# A helical minibinder on the aromatic face of a cold-shock protein

The binder covered a face of the cold-shock protein's β-sheet where exposed aromatic side chains lie among lysines and a few acidic residues. Proteins of this family use that face to hold single-stranded nucleic acids.

Target sequence: MATGKVKWFNPDKGYGFITGDDGKDYFVHHSEIQVQGFRSLSEGQTVEFDPERGDKGPKAVRVRITA

Starting binder, 80 residues: SNNLSRAELEDLFVILMFRIMRRYTRAAAASRSARIRRKLKRSMTRAADRLWDAMEAGDARRMRRVVEQFEAEAERIAGQ

Modelled complex:
Amino acid sequence: MATGKVKWFNPDKGYGFITGDDGKDYFVHHSEIQVQGFRSLSEGQTVEFDPERGDKGPKAVRVRITA
Amino acid sequence: SNNLSRAELEDLFVILMFRIMRRYTRAAAASRSARIRRKLKRSMTRAADRLWDAMEAGDARRMRRVVEQFEAEAERIAGQ
Repeated sequence: MATGKVKWFNPDKGYGFITGDDGKDYFVHHSEIQVQGFRSLSEGQTVEFDPERGDKGPKAVRVRITA
Repeated sequence: SNNLSRAELEDLFVILMFRIMRRYTRAAAASRSARIRRKLKRSMTRAADRLWDAMEAGDARRMRRVVEQFEAEAERIAGQ
């Protein structure tokens, strides 16, 4: 489990990037956002997430908004 | 590869988005000008939109060209 802030998110296309507290940028797809209702993020929101490392770069999965 | 599957195109999209983000983040961090940082952000979001459109069109060559064009534009903006 890691924490970070939403760097930017495109709600129309359903993807964006989170900057983790470790300074890395993590790709996030809207399907990984764990909220009731519309799955979207806003720049500057504080999130918790599970970091995944893959061939395409760091990804944020199971993303939760905390502030 | 010239004829990528949808899954391969989506993978390429993520790879190339990280390339855009890396160049954008480095250029923005090096700039002391809010005006330049705003220009860089607009250029980055436009490139992200164009990359998405190229992916939706199934056009991997255009996807790569979008990123190359963004990198050249970011260099020009950073030199202003």

The target presented Trp8, Tyr15, Phe17 and Phe27 on its strands, with Lys7, Lys13, Asp25, Glu43 and Lys56 around them. The binder's first helix lay across this patch, while its second ran past the target's Trp8, Tyr15 and Lys13. All structures and effects described here came from computation, and none was measured by experiment. Every swap was in the binder, and each mutant was built on, and compared with, the best design so far.

## The aromatic patch and its charged rim

The first mutant combined phenylalanine 18 to arginine, lysine 41 to arginine and tryptophan 52 to methionine, and was predicted to be very harmful. No reliable complex emerged. The binder's Phe18 had nestled among the target's Phe17, Tyr26, Phe27, Lys56, Gly57 and Pro58, a largely nonpolar site that probably suited a charge poorly. The ring at position 52, which had rested on the target's Lys13 and Tyr15, was gone too.

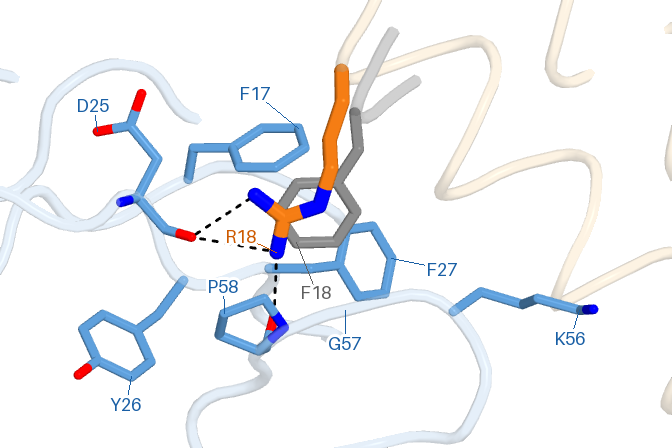
Phenylalanine 18 to arginine near the target's Phe17, Phe27 and Pro58, with the old side chain gray, the new one orange and target residues blue. The close-ups each come from a single predicted structure, whose polar contacts are dashed; the text counts only contacts that most of the models share.

Swapping aspartate 11 to glutamine and threonine 25 to aspartate was predicted to weaken binding greatly. Gln11 still touched the target's Lys56 but lost the salt bridge. The binder's new aspartate turned a hydrogen bond with the target's Lys7 into a salt bridge, yet sat close to the target's own Asp25. That repulsion may have helped outweigh the polar contacts gained along the second helix.

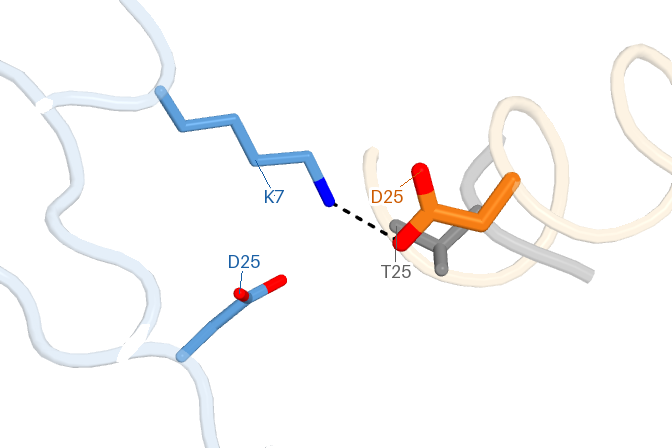
Threonine 25 to aspartate beside the target's Lys7 and Asp25.

With aspartate 11 to asparagine, methionine 17 to phenylalanine and methionine 44 to isoleucine, the predicted effect was strongly negative. The binder could not be placed with confidence. Its Met17 had lain against the target's Trp8, Tyr15 and Phe17, and its Met44 against Trp8; stiffer replacements may have fitted those rings badly, while Asn11 gave up the charge facing the target's Lys56.

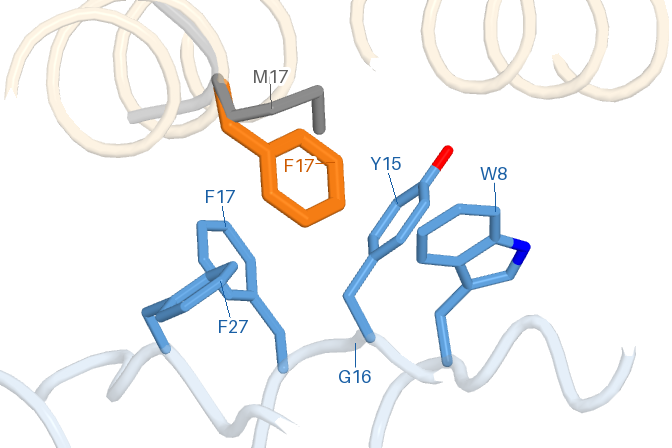
Methionine 17 to phenylalanine near the target's Trp8, Tyr15 and Phe17.

Methionine 17 to tyrosine with methionine 21 to isoleucine was predicted to impair binding severely. Again the docking was uncertain. These methionines, a helical turn apart, had shared the target's Trp8 and Phe17, and a bulky ring beside a short, branched side chain perhaps could not follow that contour.

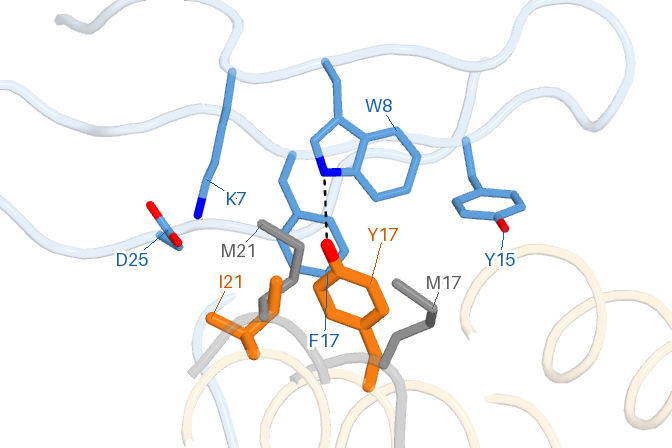
Methionine 17 to tyrosine and methionine 21 to isoleucine, with the target's Lys7, Trp8, Tyr15 and Phe17.

For methionine 17 to leucine with phenylalanine 18 to leucine, predicted affinity was much lower. Leu17 exchanged the target's Trp8 for Phe27, and Leu18 kept the target's Phe17, Gly57 and Pro58 but let go of Tyr26, Phe27 and Lys56. Hydrophobicity alone apparently did not replace the reach of a flat ring.

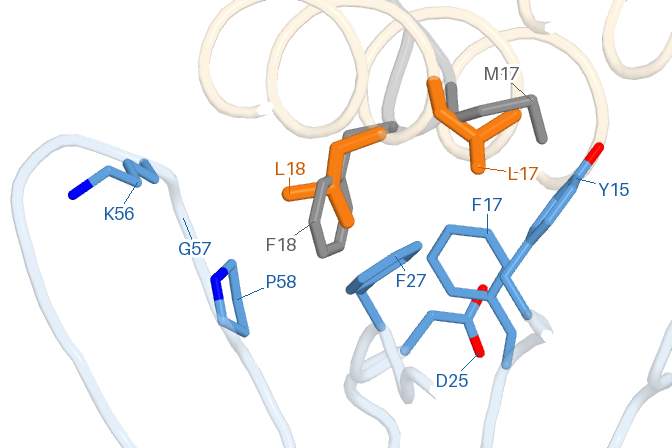
Phenylalanine 18 to leucine and methionine 17 to leucine against the target's Tyr15, Phe17, Phe27 and Pro58.

## Around the target's Phe27 and Lys56

Valine 14 to serine, isoleucine 15 to valine and phenylalanine 18 to tryptophan were together predicted to be very harmful. The mutant had no dependable bound arrangement. Serine removed nonpolar cover from the target's Phe27 and Lys56, valine shortened another neighbor of Lys56, and tryptophan may have been too large for its site.

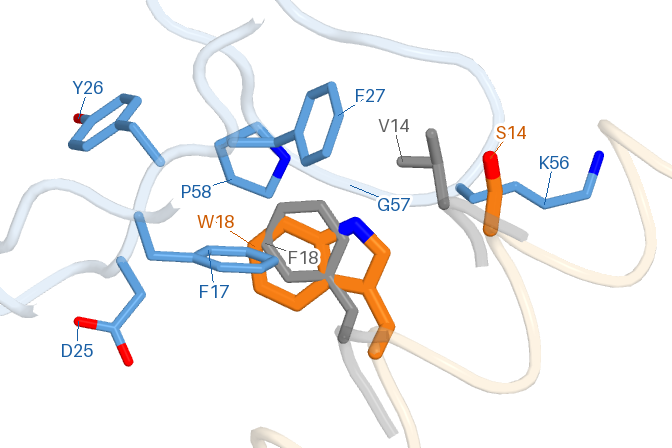
Phenylalanine 18 to tryptophan and valine 14 to serine near the target's Phe17, Phe27 and Lys56.

Valine 14 to isoleucine with lysine 41 to arginine was predicted to improve binding. Ile14 still met the target's Phe27 and Lys56, and Arg41 kept the salt bridge to the target's Glu43. The binder's Asp49 also gained a hydrogen bond to the target's Asn10. Isoleucine's extra carbon may have filled space better, though neither swap was tested alone. This mutant became the best design so far.

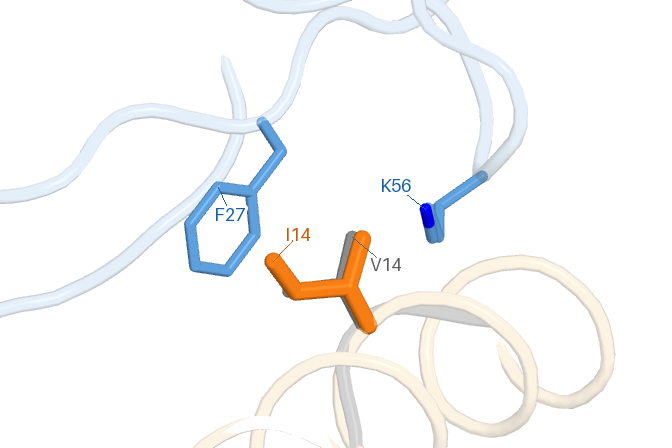
Valine 14 to isoleucine against the target's Phe27 and Lys56.

The predicted effect of phenylalanine 13 to aspartate, phenylalanine 18 to valine and methionine 21 to isoleucine was heavily negative. No credible complex was obtained. The binder's Phe13 had leaned on the target's Tyr15, and positions 18 and 21 had both covered the target's Phe17, so the mutant probably stripped too much nonpolar surface from the sheet.

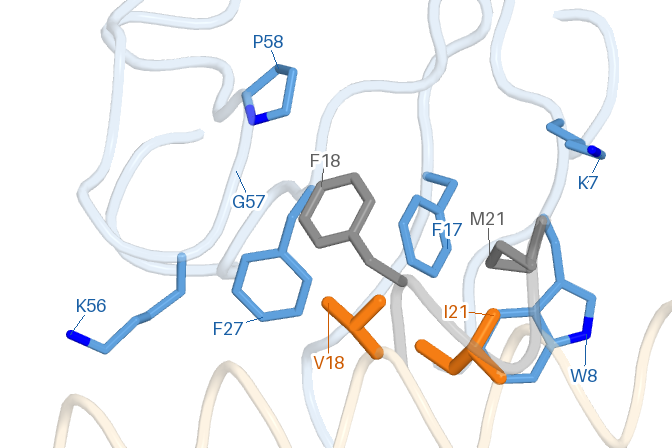
Phenylalanine 18 to valine and methionine 21 to isoleucine over the target's Trp8, Phe17 and Phe27.

Aspartate 11 to tryptophan, isoleucine 15 to tyrosine and threonine 25 to glutamate gave a far lower predicted affinity. Trp11 lay against the target's Asp55 and Lys56 and hydrogen-bonded to the Asp55 backbone, but the salt bridge was lost, and the new tyrosine found no lasting partner. Glu25 paired with the target's Lys7 while approaching its Asp25, repeating the earlier charge conflict. The binder's Met17 and Met44 also came off the target's Tyr15 and Trp8, respectively.

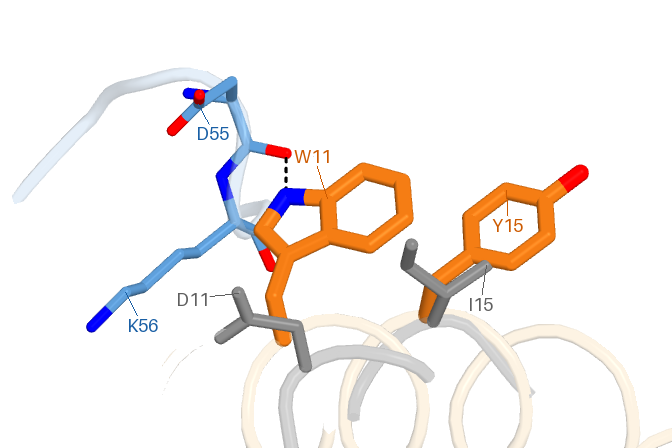
Aspartate 11 to tryptophan and isoleucine 15 to tyrosine beside the target's Asp55 and Lys56.

## Along the target's Trp8, Tyr15 and Phe17

Aspartate 11 to glutamate with tryptophan 52 to phenylalanine was predicted to weaken binding. Glu11 retained the charge but not the salt bridge to the target's Lys56, while Phe52 kept the tryptophan's partners, the target's Lys13 and Tyr15. The lost bridge was a possible cause, although the second helix gained contacts and the two swaps could not be separated.

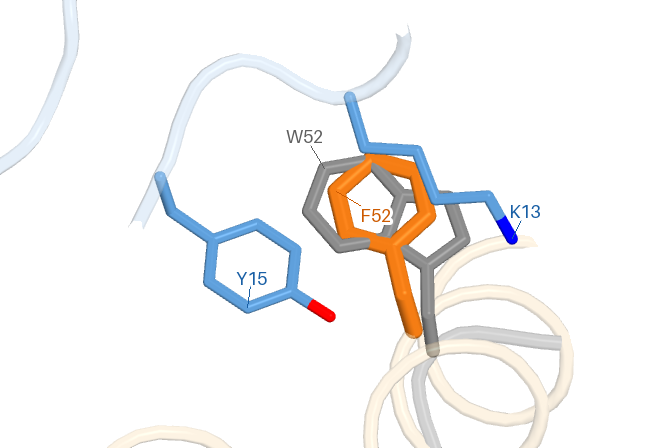
Tryptophan 52 to phenylalanine against the target's Lys13 and Tyr15.

Phenylalanine 18 to methionine with alanine 48 to tyrosine was predicted to impair binding badly. The binder's position was left unresolved. Methionine removed the ring from between the target's Phe27 and Pro58. Ala48 had only grazed the target's Trp8 and Tyr15, but the gap may have been too narrow for tyrosine.

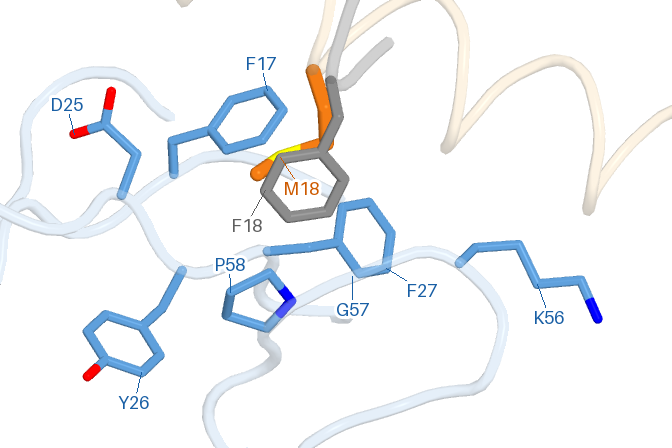
Phenylalanine 18 to methionine among the target's Phe17, Phe27, Gly57 and Pro58.

For methionine 17 to alanine with methionine 21 to tryptophan, the predicted effect was positive. Trp21 kept the target's Lys7, Trp8 and Phe17 as partners and added packing and a hydrogen bond with its Asp25, a good use of a broad ring with a polar NH. Ala17 only brushed the sheet, perhaps making room for that ring, and the binder's Ala48 settled against the target's Trp8 and Tyr15. Salt bridges to the target's Lys56 and Lys13 and a hydrogen bond to its Lys7 disappeared, suggesting that they were dispensable here. Both swaps were carried forward.

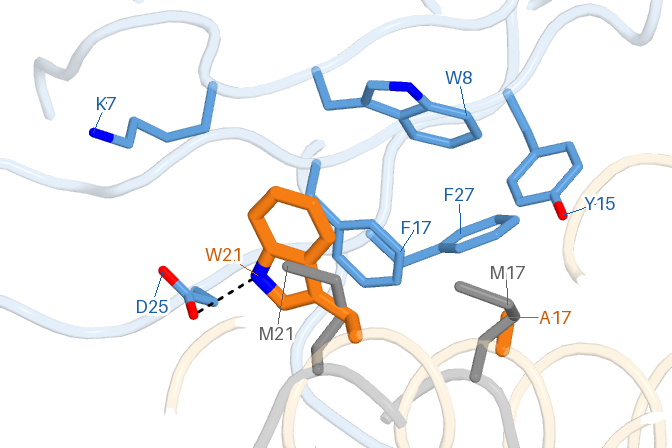
Methionine 21 to tryptophan and methionine 17 to alanine, with the target's Lys7, Trp8, Phe17 and Asp25.

Phenylalanine 13 to tyrosine, alanine 17 to isoleucine and threonine 45 to aspartate were predicted to be very harmful in combination. No trustworthy placement was found. Isoleucine may have crowded the space over the target's Tyr15, Phe17 and Phe27, but the added hydroxyl beside Tyr15 or the short acid near Trp8 could also have contributed.

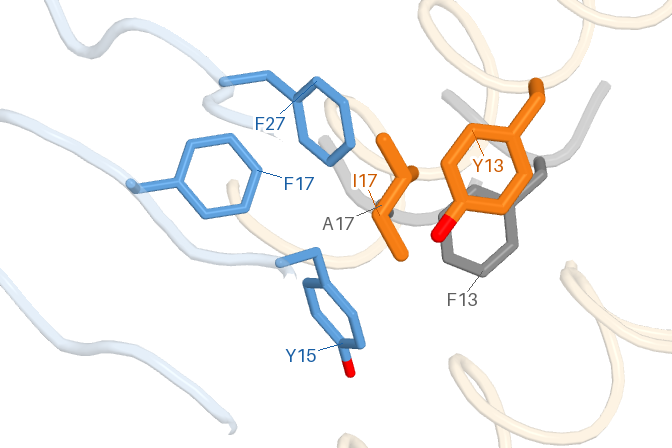
Alanine 17 to isoleucine and phenylalanine 13 to tyrosine near the target's Tyr15, Phe17 and Phe27.

## The edges of the aromatic patch

Predicted affinity was much lower after isoleucine 14 to phenylalanine and arginine 22 to glutamate. Phe14 reached beyond the target's Phe27 and Lys56 to Gly57 and Lys59, while the binder's Phe18 lost Gly57, as though one ring had displaced the other. Glu22 lacked even the arginine's glancing contact with the target's Pro58.

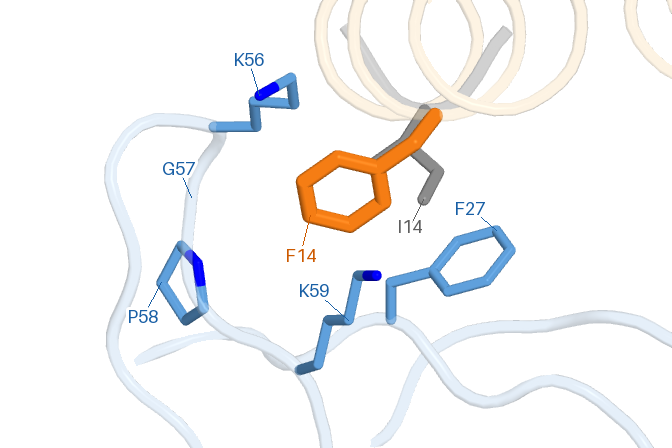
Isoleucine 14 to phenylalanine among the target's Phe27, Lys56, Gly57 and Lys59.

Isoleucine 15 to alanine, threonine 45 to glutamate and tryptophan 52 to phenylalanine were predicted to strengthen binding. Threonine had scarcely reached the target's Trp8, whereas the longer Glu45 lay against it and formed a hydrogen bond. Ala15 still touched the target's Lys56, and Phe52 its Lys13 and Tyr15. Glu45 was the most plausible contributor, particularly as Phe52 had also appeared in an unfavorable mutant. All three swaps joined the best design so far.

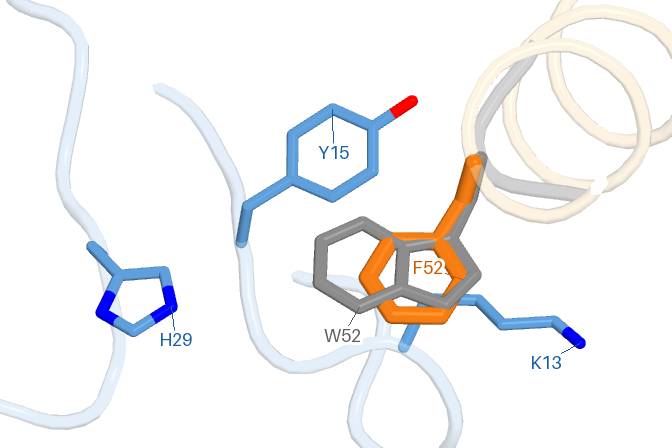
Tryptophan 52 to phenylalanine, with the target's Lys13, Tyr15 and His29.

Glutamate 45 to arginine with alanine 48 to valine had a strongly negative predicted effect. Arg45 stayed against the target's Trp8 but lost the hydrogen bond, as expected when a donor replaces an acceptor. Val48 added packing on the target's Tyr15, yet may have nudged the helix, since the binder's Asp49 left the target's Lys13.

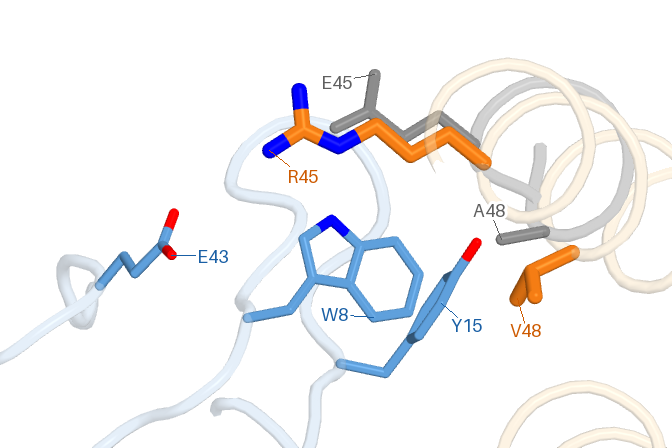
Alanine 48 to valine and glutamate 45 to arginine near the target's Trp8, Tyr15 and Glu43.

Glutamate 45 to phenylalanine with leucine 51 to proline was predicted to weaken binding sharply. Phe45 also touched the target's Trp8 without hydrogen bonding. Pro51 lost leucine's light contact with the target's Tyr15 and, lacking a backbone NH, probably disturbed the second helix.

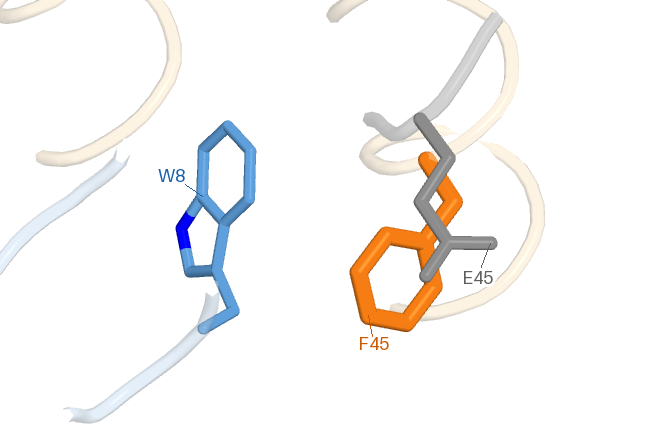
Glutamate 45 to phenylalanine beside the target's Trp8.

Phenylalanine 13 to leucine, phenylalanine 18 to isoleucine and aspartate 49 to glutamate were predicted to impair binding. Leu13 lost the target's Phe27 and only skimmed its Tyr15, while Ile18 lost the target's Tyr26 and Pro58. Glu49 preserved the contacts with the target's Asn10 and Lys13, so the missing rings seemed the likelier cause.

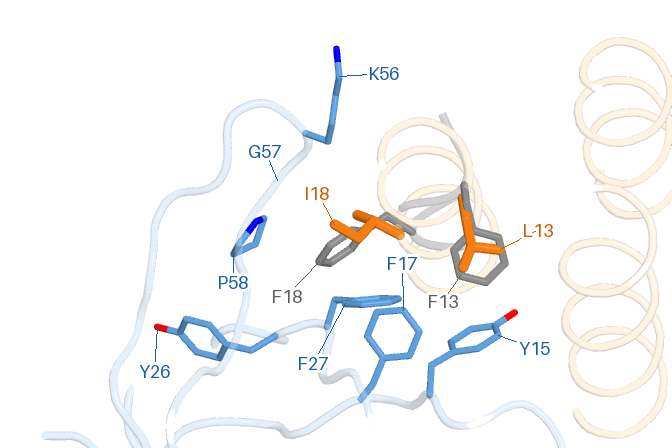
Phenylalanine 18 to isoleucine and phenylalanine 13 to leucine over the target's Tyr15, Phe17, Phe27 and Pro58.

## The complete interface

The best design overall carried Ile14, Ala15, Ala17, Trp21, Arg41, Glu45 and Phe52. Its modelled interface was confident, and its predicted affinity was far higher than that of the starting binder.

Final sequence: SNNLSRAELEDLFIALAFRIWRRYTRAAAASRSARIRRKLRRSMERAADRLFDAMEAGDARRMRRVVEQFEAEAERIAGQ

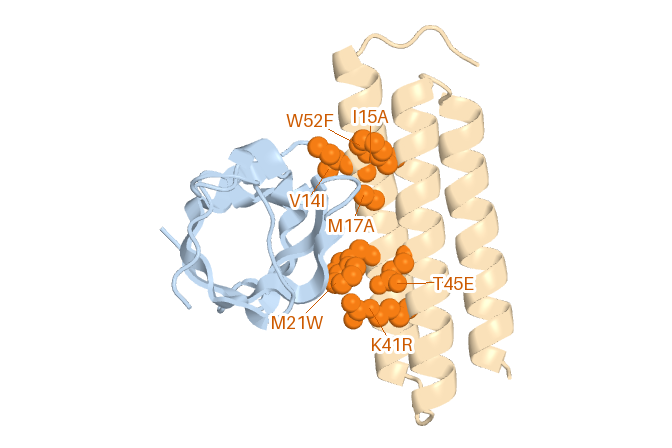
The whole final complex, with the target pale blue, the binder pale orange and side chains that differ from the start as orange spheres.

## What this target wants from a binder

The predictions favored a close fit to the target's exposed rings, though swaps always came in groups and individual preferences remained inferences. On the first helix, that meant Phe18 between the target's Phe17, Phe27 and Pro58, Phe13 on its Tyr15 and Phe27, and a medium-sized aliphatic residue such as Ile14 alongside. Tryptophan at binder position 21, paired with alanine at 17, covered the target's Trp8 and Phe17 while hydrogen bonding to its Asp25.

On the second helix, the favored arrangement surrounded the target's Trp8 with Met44, a small Ala48 and a long hydrogen-bond acceptor, Glu45. An aromatic residue at 52 covered the target's Lys13 and Tyr15. At the rim, the binder's Arg41, Asp49 and Asp53 met the target's Glu43, Asn10 and Lys13, respectively.

The predictions argued against replacing the binder's Phe18, putting rings at its positions 14, 17 or 48, placing an acid near the target's Asp25, or introducing proline into the second helix. Extra contacts were no guarantee of higher predicted affinity when they came with charge repulsion or disturbed the aromatic packing.